How a nanobody grips one face of a fungal DNA-bending protein

The surface this binder covers is a helical face with a positively charged loop at its edge, on Non-histone chromosomal protein 6 from Fungi, a small protein that binds and bends DNA. The binder is a nanobody. Everything said here about structure and binding comes from computational prediction; nothing has been measured. Both chains are numbered sequentially from their first residue shown.

Target sequence: MPKAAKGKSGKVEKRRGKKDPNAPKRGLSAYMFFANEQRENVREENPGVSFGQVGKILGERWKALSDKQRAPYEAKAAADKKRYEDEKQAYNAQADGDEEESS

Starting binder sequence: QVQLQESGGGLVQPGGSLRLSCAASGLSVELYDMGWFRQAPGKEREFVAMIEGGRGYTDYADSVKGRFTISRDNGKNTVYLQMDSLKPEDTAVYYCAAIVWDPDAPGGGFRVYSWGQGTQVTVSS

Computed backbone of the complex, before any changes:
């Protein structure tokens, strides 16, 4: 009777990734940078509106922007994506080096 | 990879209190809008509370205003829902959510980007 059942998983189950509070954090989209910048204005101009109503107004305003008006937010999103990718790369390199085996 | 993990649910008597926690990884609770939703048996999932990224402005469903308080600890990357003066109507599974602004979202400019798995809250004599 052959005994071939013991596949070597080898993975430490990536314990670090899913619940690690130091894991890299995703950045914001261009629309999210816009919304974060503009929602105070929306509330000041529309006192008493709910969270959902603020979101609706922001969506309408975003759709009304020209490409030129969107460009600053796209630049912020691109920079934040770069930051995230750099942090992810460093985090993955640290994970490879954290094991007892070698540093 | 974004993950949200709720805890703190349980059985409580009417008038009692519970504090729910939502530990986040893969996103910043300081930068993302975060919220709590709930789903009672036989009902649709409904909005309960949210806290905006940045300044931390809060908003609440009318049914919980004055009784529930959302807060966060940016250092622990965790969001909380303090629930006081609980009523049987508050019985539901409570879900933590990360909210994003999406101009194409039906009926509004936001959608839920990521849901937690839920924690049961039961308010019963």

What does this surface offer? At its middle lies the target's Phe51, a greasy aromatic patch. Around it sit charged helix residues, Arg39, Glu40 and Arg43. To one side are the target's Tyr31, Trp62 and Lys63, and at the edge is the loop holding its Lys25 and Arg26. In the starting model, the binder's Trp101 (CDR3) lies across the target's Tyr31, Ala35 and Phe51, while the binder's Asp33 (CDR1) and Glu52 (CDR2) form salt bridges with the target's Arg39. The starting design is the first incumbent. In each round, mutations are made to the incumbent, and a variant replaces it only if it is predicted to bind better.

1. Relative to the incumbent, is the p.Leu27Pro/p.Asp104Asn variant a tighter or a looser binder of the target? Prediction: looser, and the incumbent stays. In the incumbent, the binder's Leu27 (CDR1) only grazes the target's Lys25 and Arg26, while its Asp104 (CDR3) forms a salt bridge with the target's Lys63. The variant's modelled pose is too uncertain to read new contacts from. One inference is that Asn104, having no charge, cannot keep that salt bridge, but the two mutations are not separated.

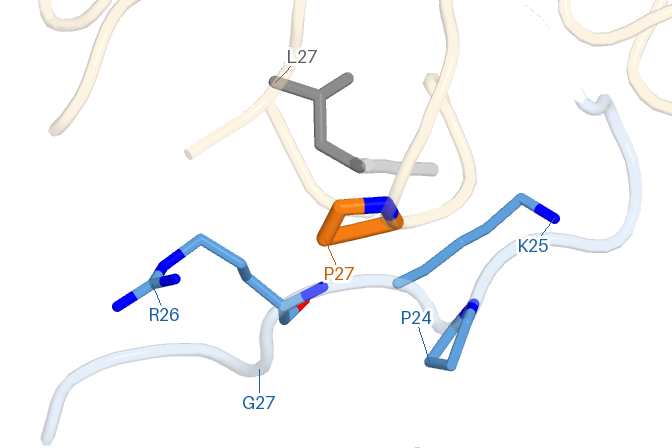
The binder mutation p.Leu27Pro, old side chain gray and new one orange, laid onto the earlier design's pose beside the target's Pro24, Lys25, Arg26 and Gly27 in blue. Only one of the repeated predictions is pictured each time, with dashes for its possible hydrogen bonds; only those that persist from model to model count as bonds in the text.

2. Does p.Leu27Lys/p.Asp33Val improve binding, or is it a liability? Prediction: it's a serious liability, and the incumbent is kept. Both positions are in CDR1. Leu27 makes slight contact with the target's Lys25 and Arg26, and Asp33 pairs with the target's Arg39. Again the model gives no dependable pose for the variant. Lys27 would bring positive charge towards a positive loop, which may contribute; how much Val33 matters cannot be told from this pair.

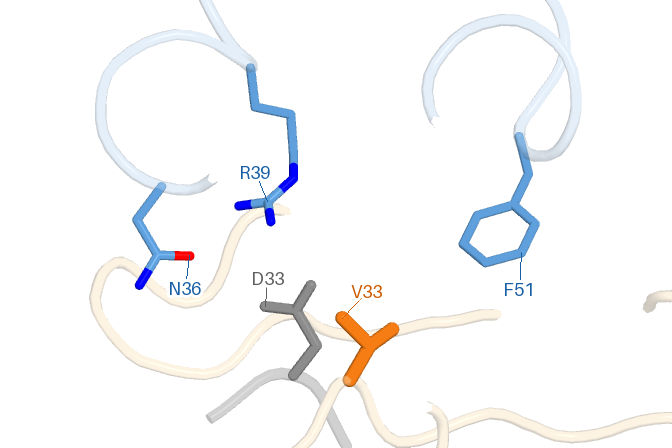
The binder mutation p.Asp33Val, near the target's Asn36, Arg39 and Phe51.

3. Does p.Tyr32Ile/p.Phe110Asp leave the binder binding the target better or worse than the incumbent? Prediction: much worse, so nothing is carried forward. The binder's Tyr32 (CDR1) rests on the target's Leu28 and Met32, and its side chain hydrogen-bonds to the backbone of the target's Gly27. The binder's Phe110 (CDR3) lies against the target's Phe51 and Gly52. No reliable pose emerges for the variant. A charged Asp110 is probably a poor partner for the greasy Phe51, though Ile32 could share the blame.

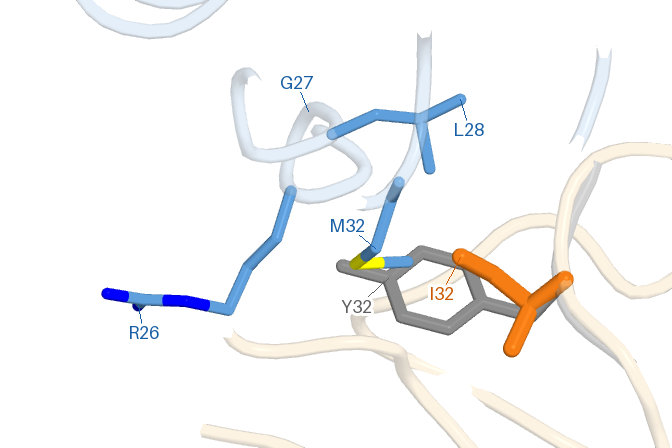
The binder mutation p.Tyr32Ile, laid onto the earlier design's pose near the target's Arg26, Gly27, Leu28 and Met32.

4. Relative to the incumbent, is the p.Trp101Tyr/p.Tyr113Asp variant tighter or looser? Prediction: tighter, and it becomes the incumbent. Both positions are in CDR3. Tyr101 still covers the target's Tyr31, Ala35 and Gly55; it gives up Phe51 and Val54, but reaches Leu58 and hydrogen-bonds to Arg39. At position 113, a hydrogen bond to the target's Arg26 becomes a salt bridge, as expected when a negative side chain faces a positive one. The binder's Tyr32 also gains a hydrogen bond to Arg26. Which mutation helps more is unknown.

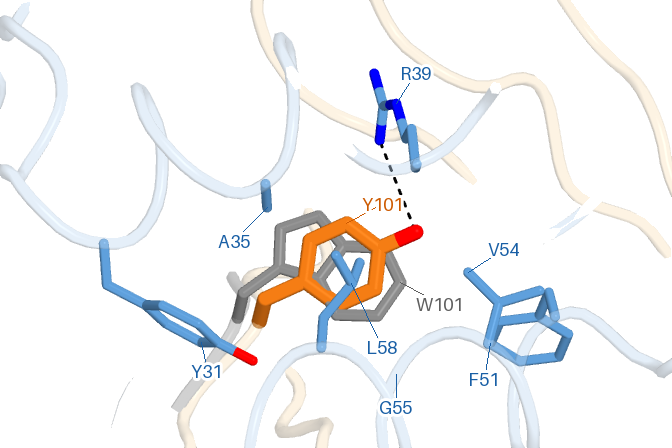
The binder mutation p.Trp101Tyr, with the target's Tyr31, Ala35, Arg39, Phe51, Val54, Gly55 and Leu58.

5. Does p.Asp33Ile improve binding, or is it a liability? Prediction: it improves binding, and the variant becomes the incumbent. In CDR1, Asp33 gives up its salt bridge with the target's Arg39, and Ile33 settles against the target's Phe51 instead. Two hydrogen bonds to the target's backbone, from the side chains of the binder's Tyr32 and Asp59, also disappear, while the backbone of the binder's Leu31 gains one to the target's Asn36. The likely reason for the gain is that a greasy side chain suits Phe51 better than a charged one.

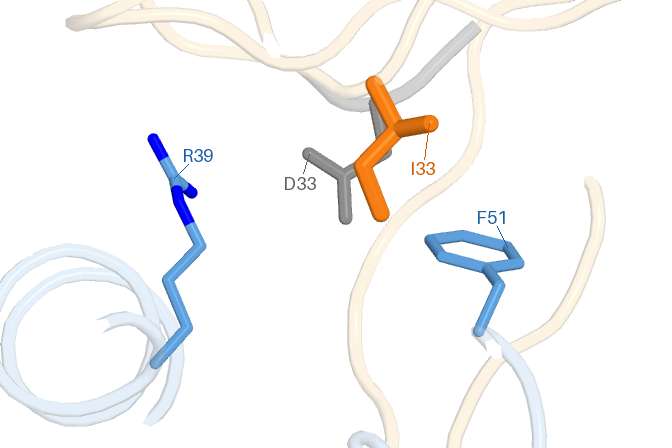
The binder mutation p.Asp33Ile, beside the target's Arg39 and Phe51.

6. Is the binder better or worse at binding the target than the incumbent once it carries p.Tyr57Arg/p.Phe110Leu? Prediction: better, and this variant is the new incumbent. In CDR2, Tyr57 rests on the target's Arg43. Arg57 keeps that contact, adds Phe51 and forms a salt bridge with the target's Glu40, despite lying close to the like-charged Arg43. In CDR3, Leu110 touches the same Phe51 and Gly52 that Phe110 did. The new pairing of opposite charges may account for the gain, but the mutations arrive together.

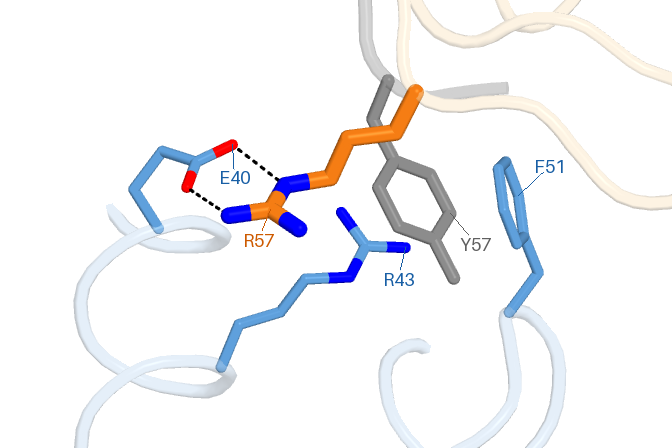
The binder mutation p.Tyr57Arg, among the target's Glu40, Arg43 and Phe51.

7. Relative to the incumbent, does p.Tyr101Phe/p.Pro103Val make a tighter or a looser binder? Prediction: much looser, so the incumbent stands. Both positions are in CDR3. Phe101 keeps all of Tyr101's neighbours on the target and adds Arg39 and Phe51. Val103 still meets the target's Tyr31 and Trp62, but the backbone hydrogen bond from position 103 to Lys63 is gone, as is the salt bridge from the binder's Asp104 to that lysine. The loss of Tyr101's polar hydroxyl may matter, but this pair cannot isolate it.

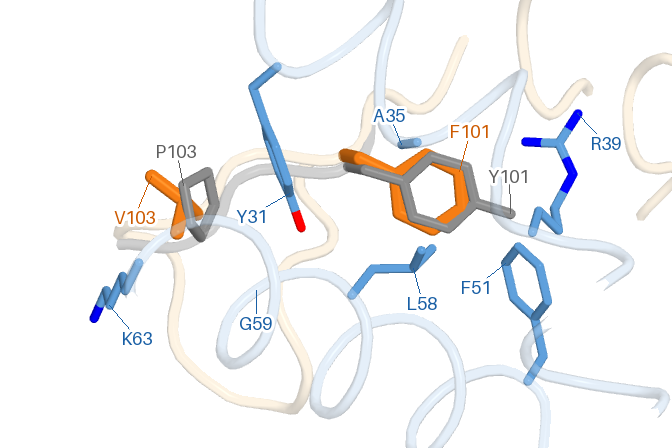
The binder mutations p.Tyr101Phe and p.Pro103Val, with the target's Tyr31, Ala35, Arg39, Phe51, Leu58, Gly59 and Lys63.

8. Does p.Arg55Ser improve binding, or is it a liability? Prediction: neither; it's about neutral, and the incumbent is retained. Arg55, in CDR2, forms a salt bridge with the target's Glu40, whereas the short Ser55 only skims Glu40 and Arg39. Why is so little lost? Perhaps because the binder's Arg57 also pairs with Glu40. Nearby, the binder's Tyr101 gains a hydrogen bond to the target's Arg43, while the backbone hydrogen bond from the binder's Gly53 to the target's Arg39 is lost.

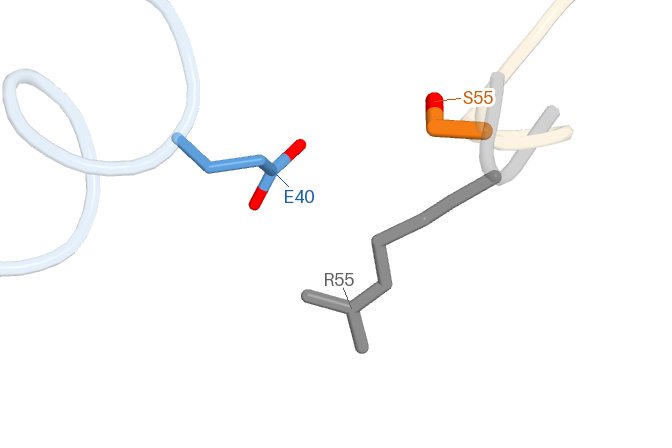
The binder mutation p.Arg55Ser, facing the target's Glu40.

9. With p.Gly53Asp/p.Leu110Phe, does the binder hold the target better or worse than the incumbent? Prediction: much worse, and the incumbent remains. At the mutated sites the contacts look richer: Asp53 (CDR2) keeps the backbone hydrogen bond to the target's Arg39 and adds a salt bridge with it, and Phe110 (CDR3) reaches Gly55 as well as Phe51 and Gly52. Elsewhere, the binder's Leu31 loses its backbone hydrogen bond to the target's Asn36, and the binder's Asp59 leaves Phe51. These small losses do not clearly explain so large a fall, and neither mutation can be singled out.

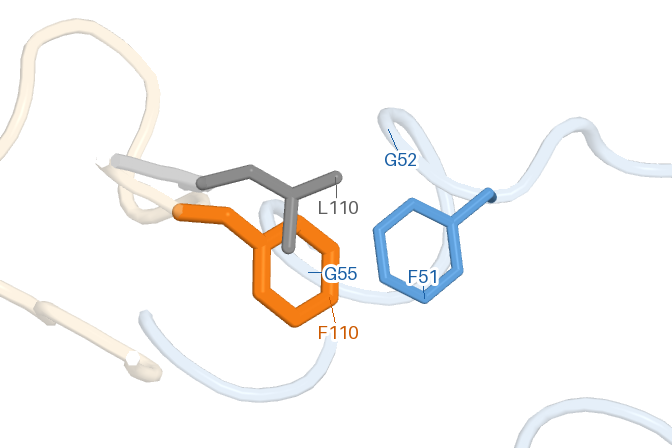
The binder mutation p.Leu110Phe, against the target's Phe51, Gly52 and Gly55.

10. Relative to the incumbent, is the p.Ile33His variant a tighter or a looser binder? Prediction: much looser, so the incumbent keeps its place. This CDR1 mutation stands alone. Ile33 rests on the target's Phe51; His33 leaves it and only brushes Arg39. Two hydrogen bonds appear, from the side chain of the binder's Tyr32 to the backbone of the target's Gly27 and from the binder's Tyr101 to Arg39, yet they do not rescue the variant. The likely reason is that a polar ring replaces a greasy side chain beside Phe51.

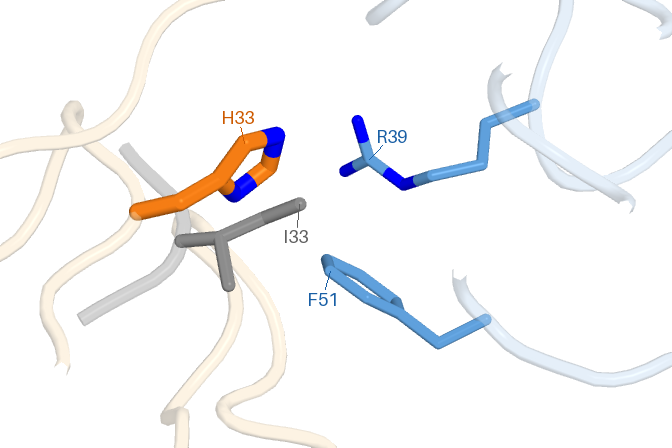
The binder mutation p.Ile33His, near the target's Arg39 and Phe51.

11. Does p.Ile33Ser/p.Arg57Tyr improve binding, or is it a liability? Prediction: it's a liability, and the incumbent stays. Ser33 (CDR1) still touches the target's Phe51, but it is smaller and more polar than Ile33. Tyr57 (CDR2) keeps its contact with the target's Arg43 but loses Phe51 and the salt bridge with Glu40. An uncharged Tyr57 cannot replace that salt bridge, which may be part of the cost. The share owed to each mutation stays open.

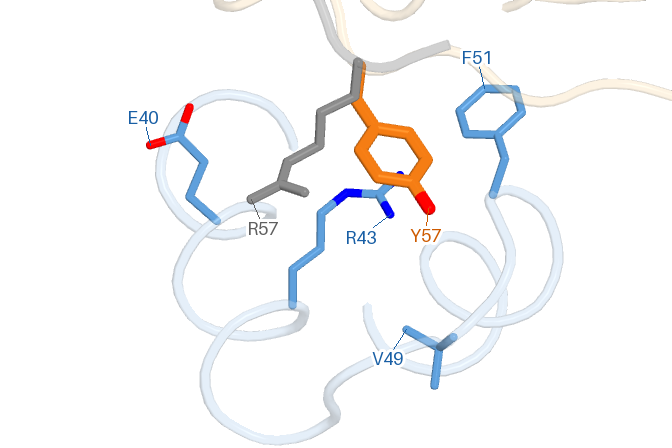
The binder mutation p.Arg57Tyr, with the target's Glu40, Arg43, Val49 and Phe51.

12. Is binding better or worse than the incumbent's with p.Gly26Gln? Prediction: neither; it looks about equal, and the incumbent is unchanged. Gly26, in CDR1, shares a backbone-to-backbone hydrogen bond with the target's Arg26, and Gln26 keeps it. The longer, polar side chain also hydrogen-bonds to the backbone of the target's Gly17 and touches the target's Ala23. The contacts do not show why these additions bring no predicted gain.

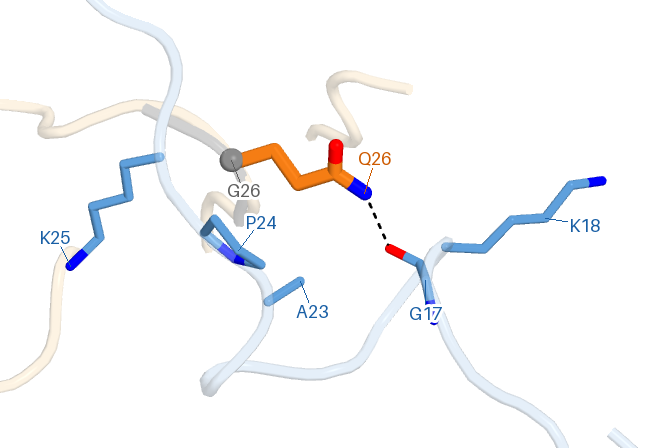
The binder mutation p.Gly26Gln, beside the target's Gly17, Lys18, Ala23, Pro24 and Lys25.

13. Relative to the incumbent, is the p.Pro103Leu variant tighter or looser? Prediction: neither; affinity matches the incumbent, which stays. In CDR3, Leu103 still covers the target's Tyr31 and Trp62, and adds Gly59 and the side chain of Lys63. It loses the backbone hydrogen bond to Lys63, and the binder's Asp104 loses its salt bridge with that same lysine. Retained greasy contact may offset these losses. They also accompany the steep fall in round 7, so they seem unlikely to explain it alone.

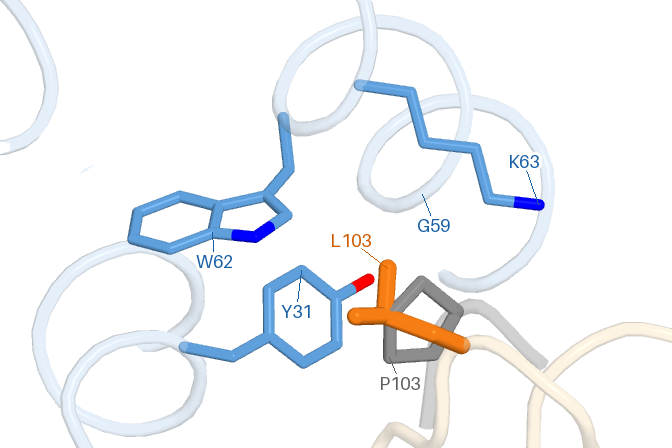
The binder mutation p.Pro103Leu, among the target's Tyr31, Gly59, Trp62 and Lys63.

14. Does p.Gly54Leu/p.Gly108Tyr improve binding, or is it a liability? Prediction: it's a liability, and the incumbent remains. Gly54 (CDR2) lightly touches the target's Arg39, while Leu54 finds no lasting partner on the target. Tyr108 (CDR3) does gain contact with the target's Gly52 and a backbone-to-backbone hydrogen bond with Lys56. Against that, the binder's Gly53 loses its backbone hydrogen bond to Arg39. A greasy Leu54 with nothing greasy to meet may be part of the problem, but the pair is not separated.

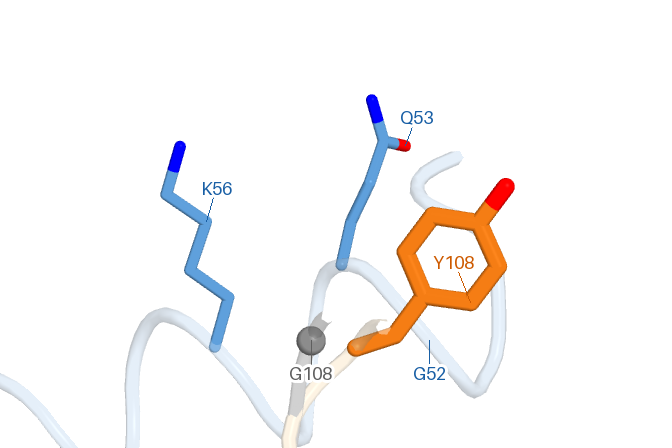
The binder mutation p.Gly108Tyr, with the target's Gly52, Gln53 and Lys56.

15. Does p.Tyr101Phe, alone this time, leave the binder better or worse than the incumbent? Prediction: much worse, so the incumbent is kept. Phe101 (CDR3) holds every neighbour Tyr101 had on the target, Tyr31, Met32, Ala35, Gly55 and Leu58, and adds Arg39. The only other change is that the binder's Val2 leaves the target's Arg26. The contacts therefore do not explain the size of the drop. Since the two side chains differ only by a hydroxyl, the inference is that this polar group matters here, even though the incumbent's model shows no hydrogen bond from it.

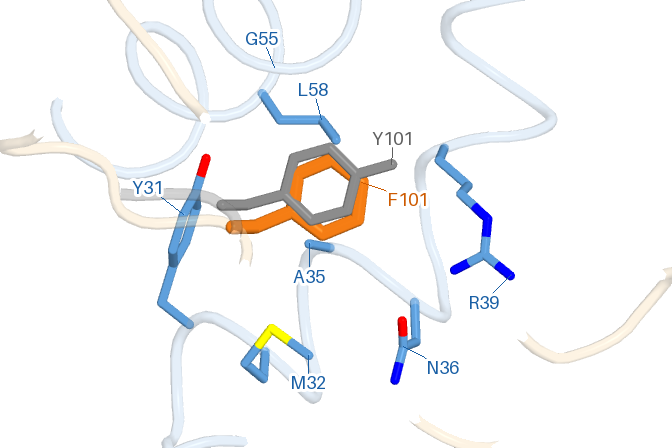
The binder mutation p.Tyr101Phe, with the target's Tyr31, Met32, Ala35, Asn36, Arg39, Gly55 and Leu58.

16. Relative to the incumbent, is the p.Leu31Tyr/p.Tyr101Trp variant tighter or looser? Prediction: looser, and the incumbent stays. Tyr31 (CDR1) keeps Leu31's contact with the target's Leu28 and its backbone hydrogen bond to Asn36. Trp101 (CDR3) loses the target's Met32 but gains Arg39 and Val54, and the binder's Leu110 slips off Gly52. Trp101 is bulkier than Tyr101 and lacks its hydroxyl, which may count against it, though Tyr31 is not cleared.

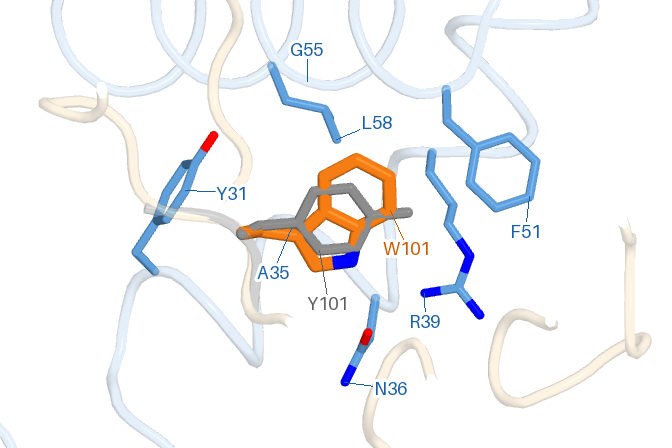
The binder mutation p.Tyr101Trp, near the target's Tyr31, Ala35, Asn36, Arg39, Phe51, Gly55 and Leu58.

17. Does p.Ser28Asp improve binding, or is it a liability? Prediction: neither; it's neutral, and the incumbent is not replaced. Ser28, in CDR1, has only a faint contact with the target's Lys25, and so does Asp28. Opposite charges might be expected to attract, but the model shows no salt bridge, which fits the lack of gain. The binder's framework Ala23 picks up a contact with the target's Lys19.

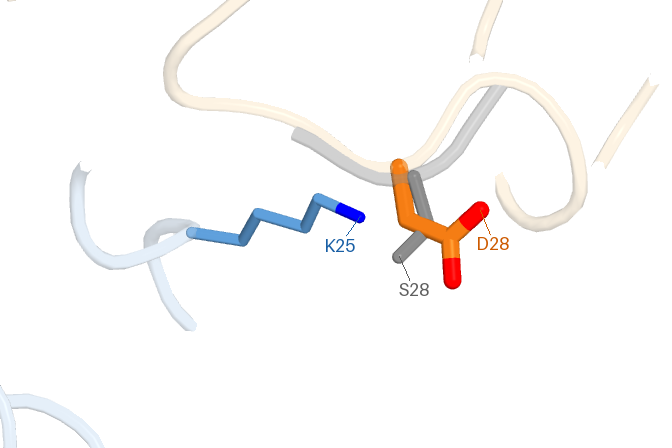
The binder mutation p.Ser28Asp, beside the target's Lys25.

The best design overall is the variant from round 6. It differs from the start by p.Asp33Ile, p.Tyr57Arg, p.Trp101Tyr, p.Phe110Leu and p.Tyr113Asp, and is predicted to bind far better than the starting design.

Best binder sequence: QVQLQESGGGLVQPGGSLRLSCAASGLSVELYIMGWFRQAPGKEREFVAMIEGGRGRTDYADSVKGRFTISRDNGKNTVYLQMDSLKPEDTAVYYCAAIVYDPDAPGGGLRVDSWGQGTQVTVSS

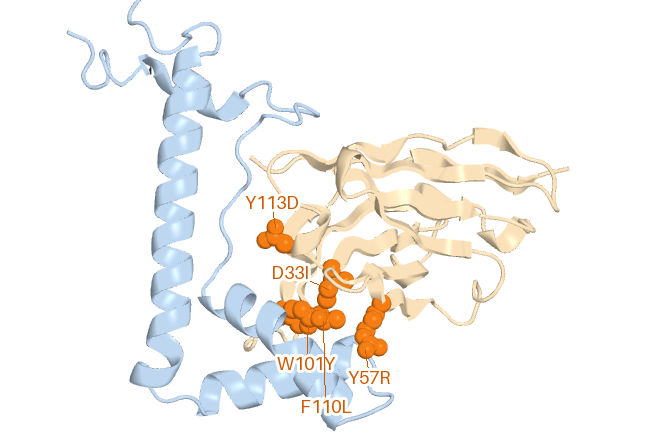
The whole final complex, target in pale blue and binder in pale orange, with the side chains that differ from the start shown as orange spheres.

What does this target want from a binder? The predictions favor a greasy side chain at binder position 33, against the target's Phe51. Ile beats Asp there and His is much worse, each tested alone; Ser and Val appear only in losing pairs. At position 101 they favor Tyr: removing just its hydroxyl is costly, and Trp fares worse in both pairs that compare them.

Charge is best matched to its surroundings. Asp113 facing the target's Arg26, and Arg57 facing its Glu40, both belong to improved designs, though each arrives with a partner. Leu110 suits the Phe51 patch in the best design, while Asp110 appears in a much weaker pair. Phe110 serves the starting design but also appears in a losing pair, so its ranking against Leu is unsettled.

Other positions are more forgiving. Changes at 26, 28, 55 and 103 can be neutral, so a visible contact, even a salt bridge, is not proof of a large contribution. The predictions advise against placing a polar side chain at 33 or stripping the hydroxyl from 101. They also counsel caution with larger side chains at glycines 53, 54 and 108, and with Pro or Lys at 27, since these appear only in losing pairs.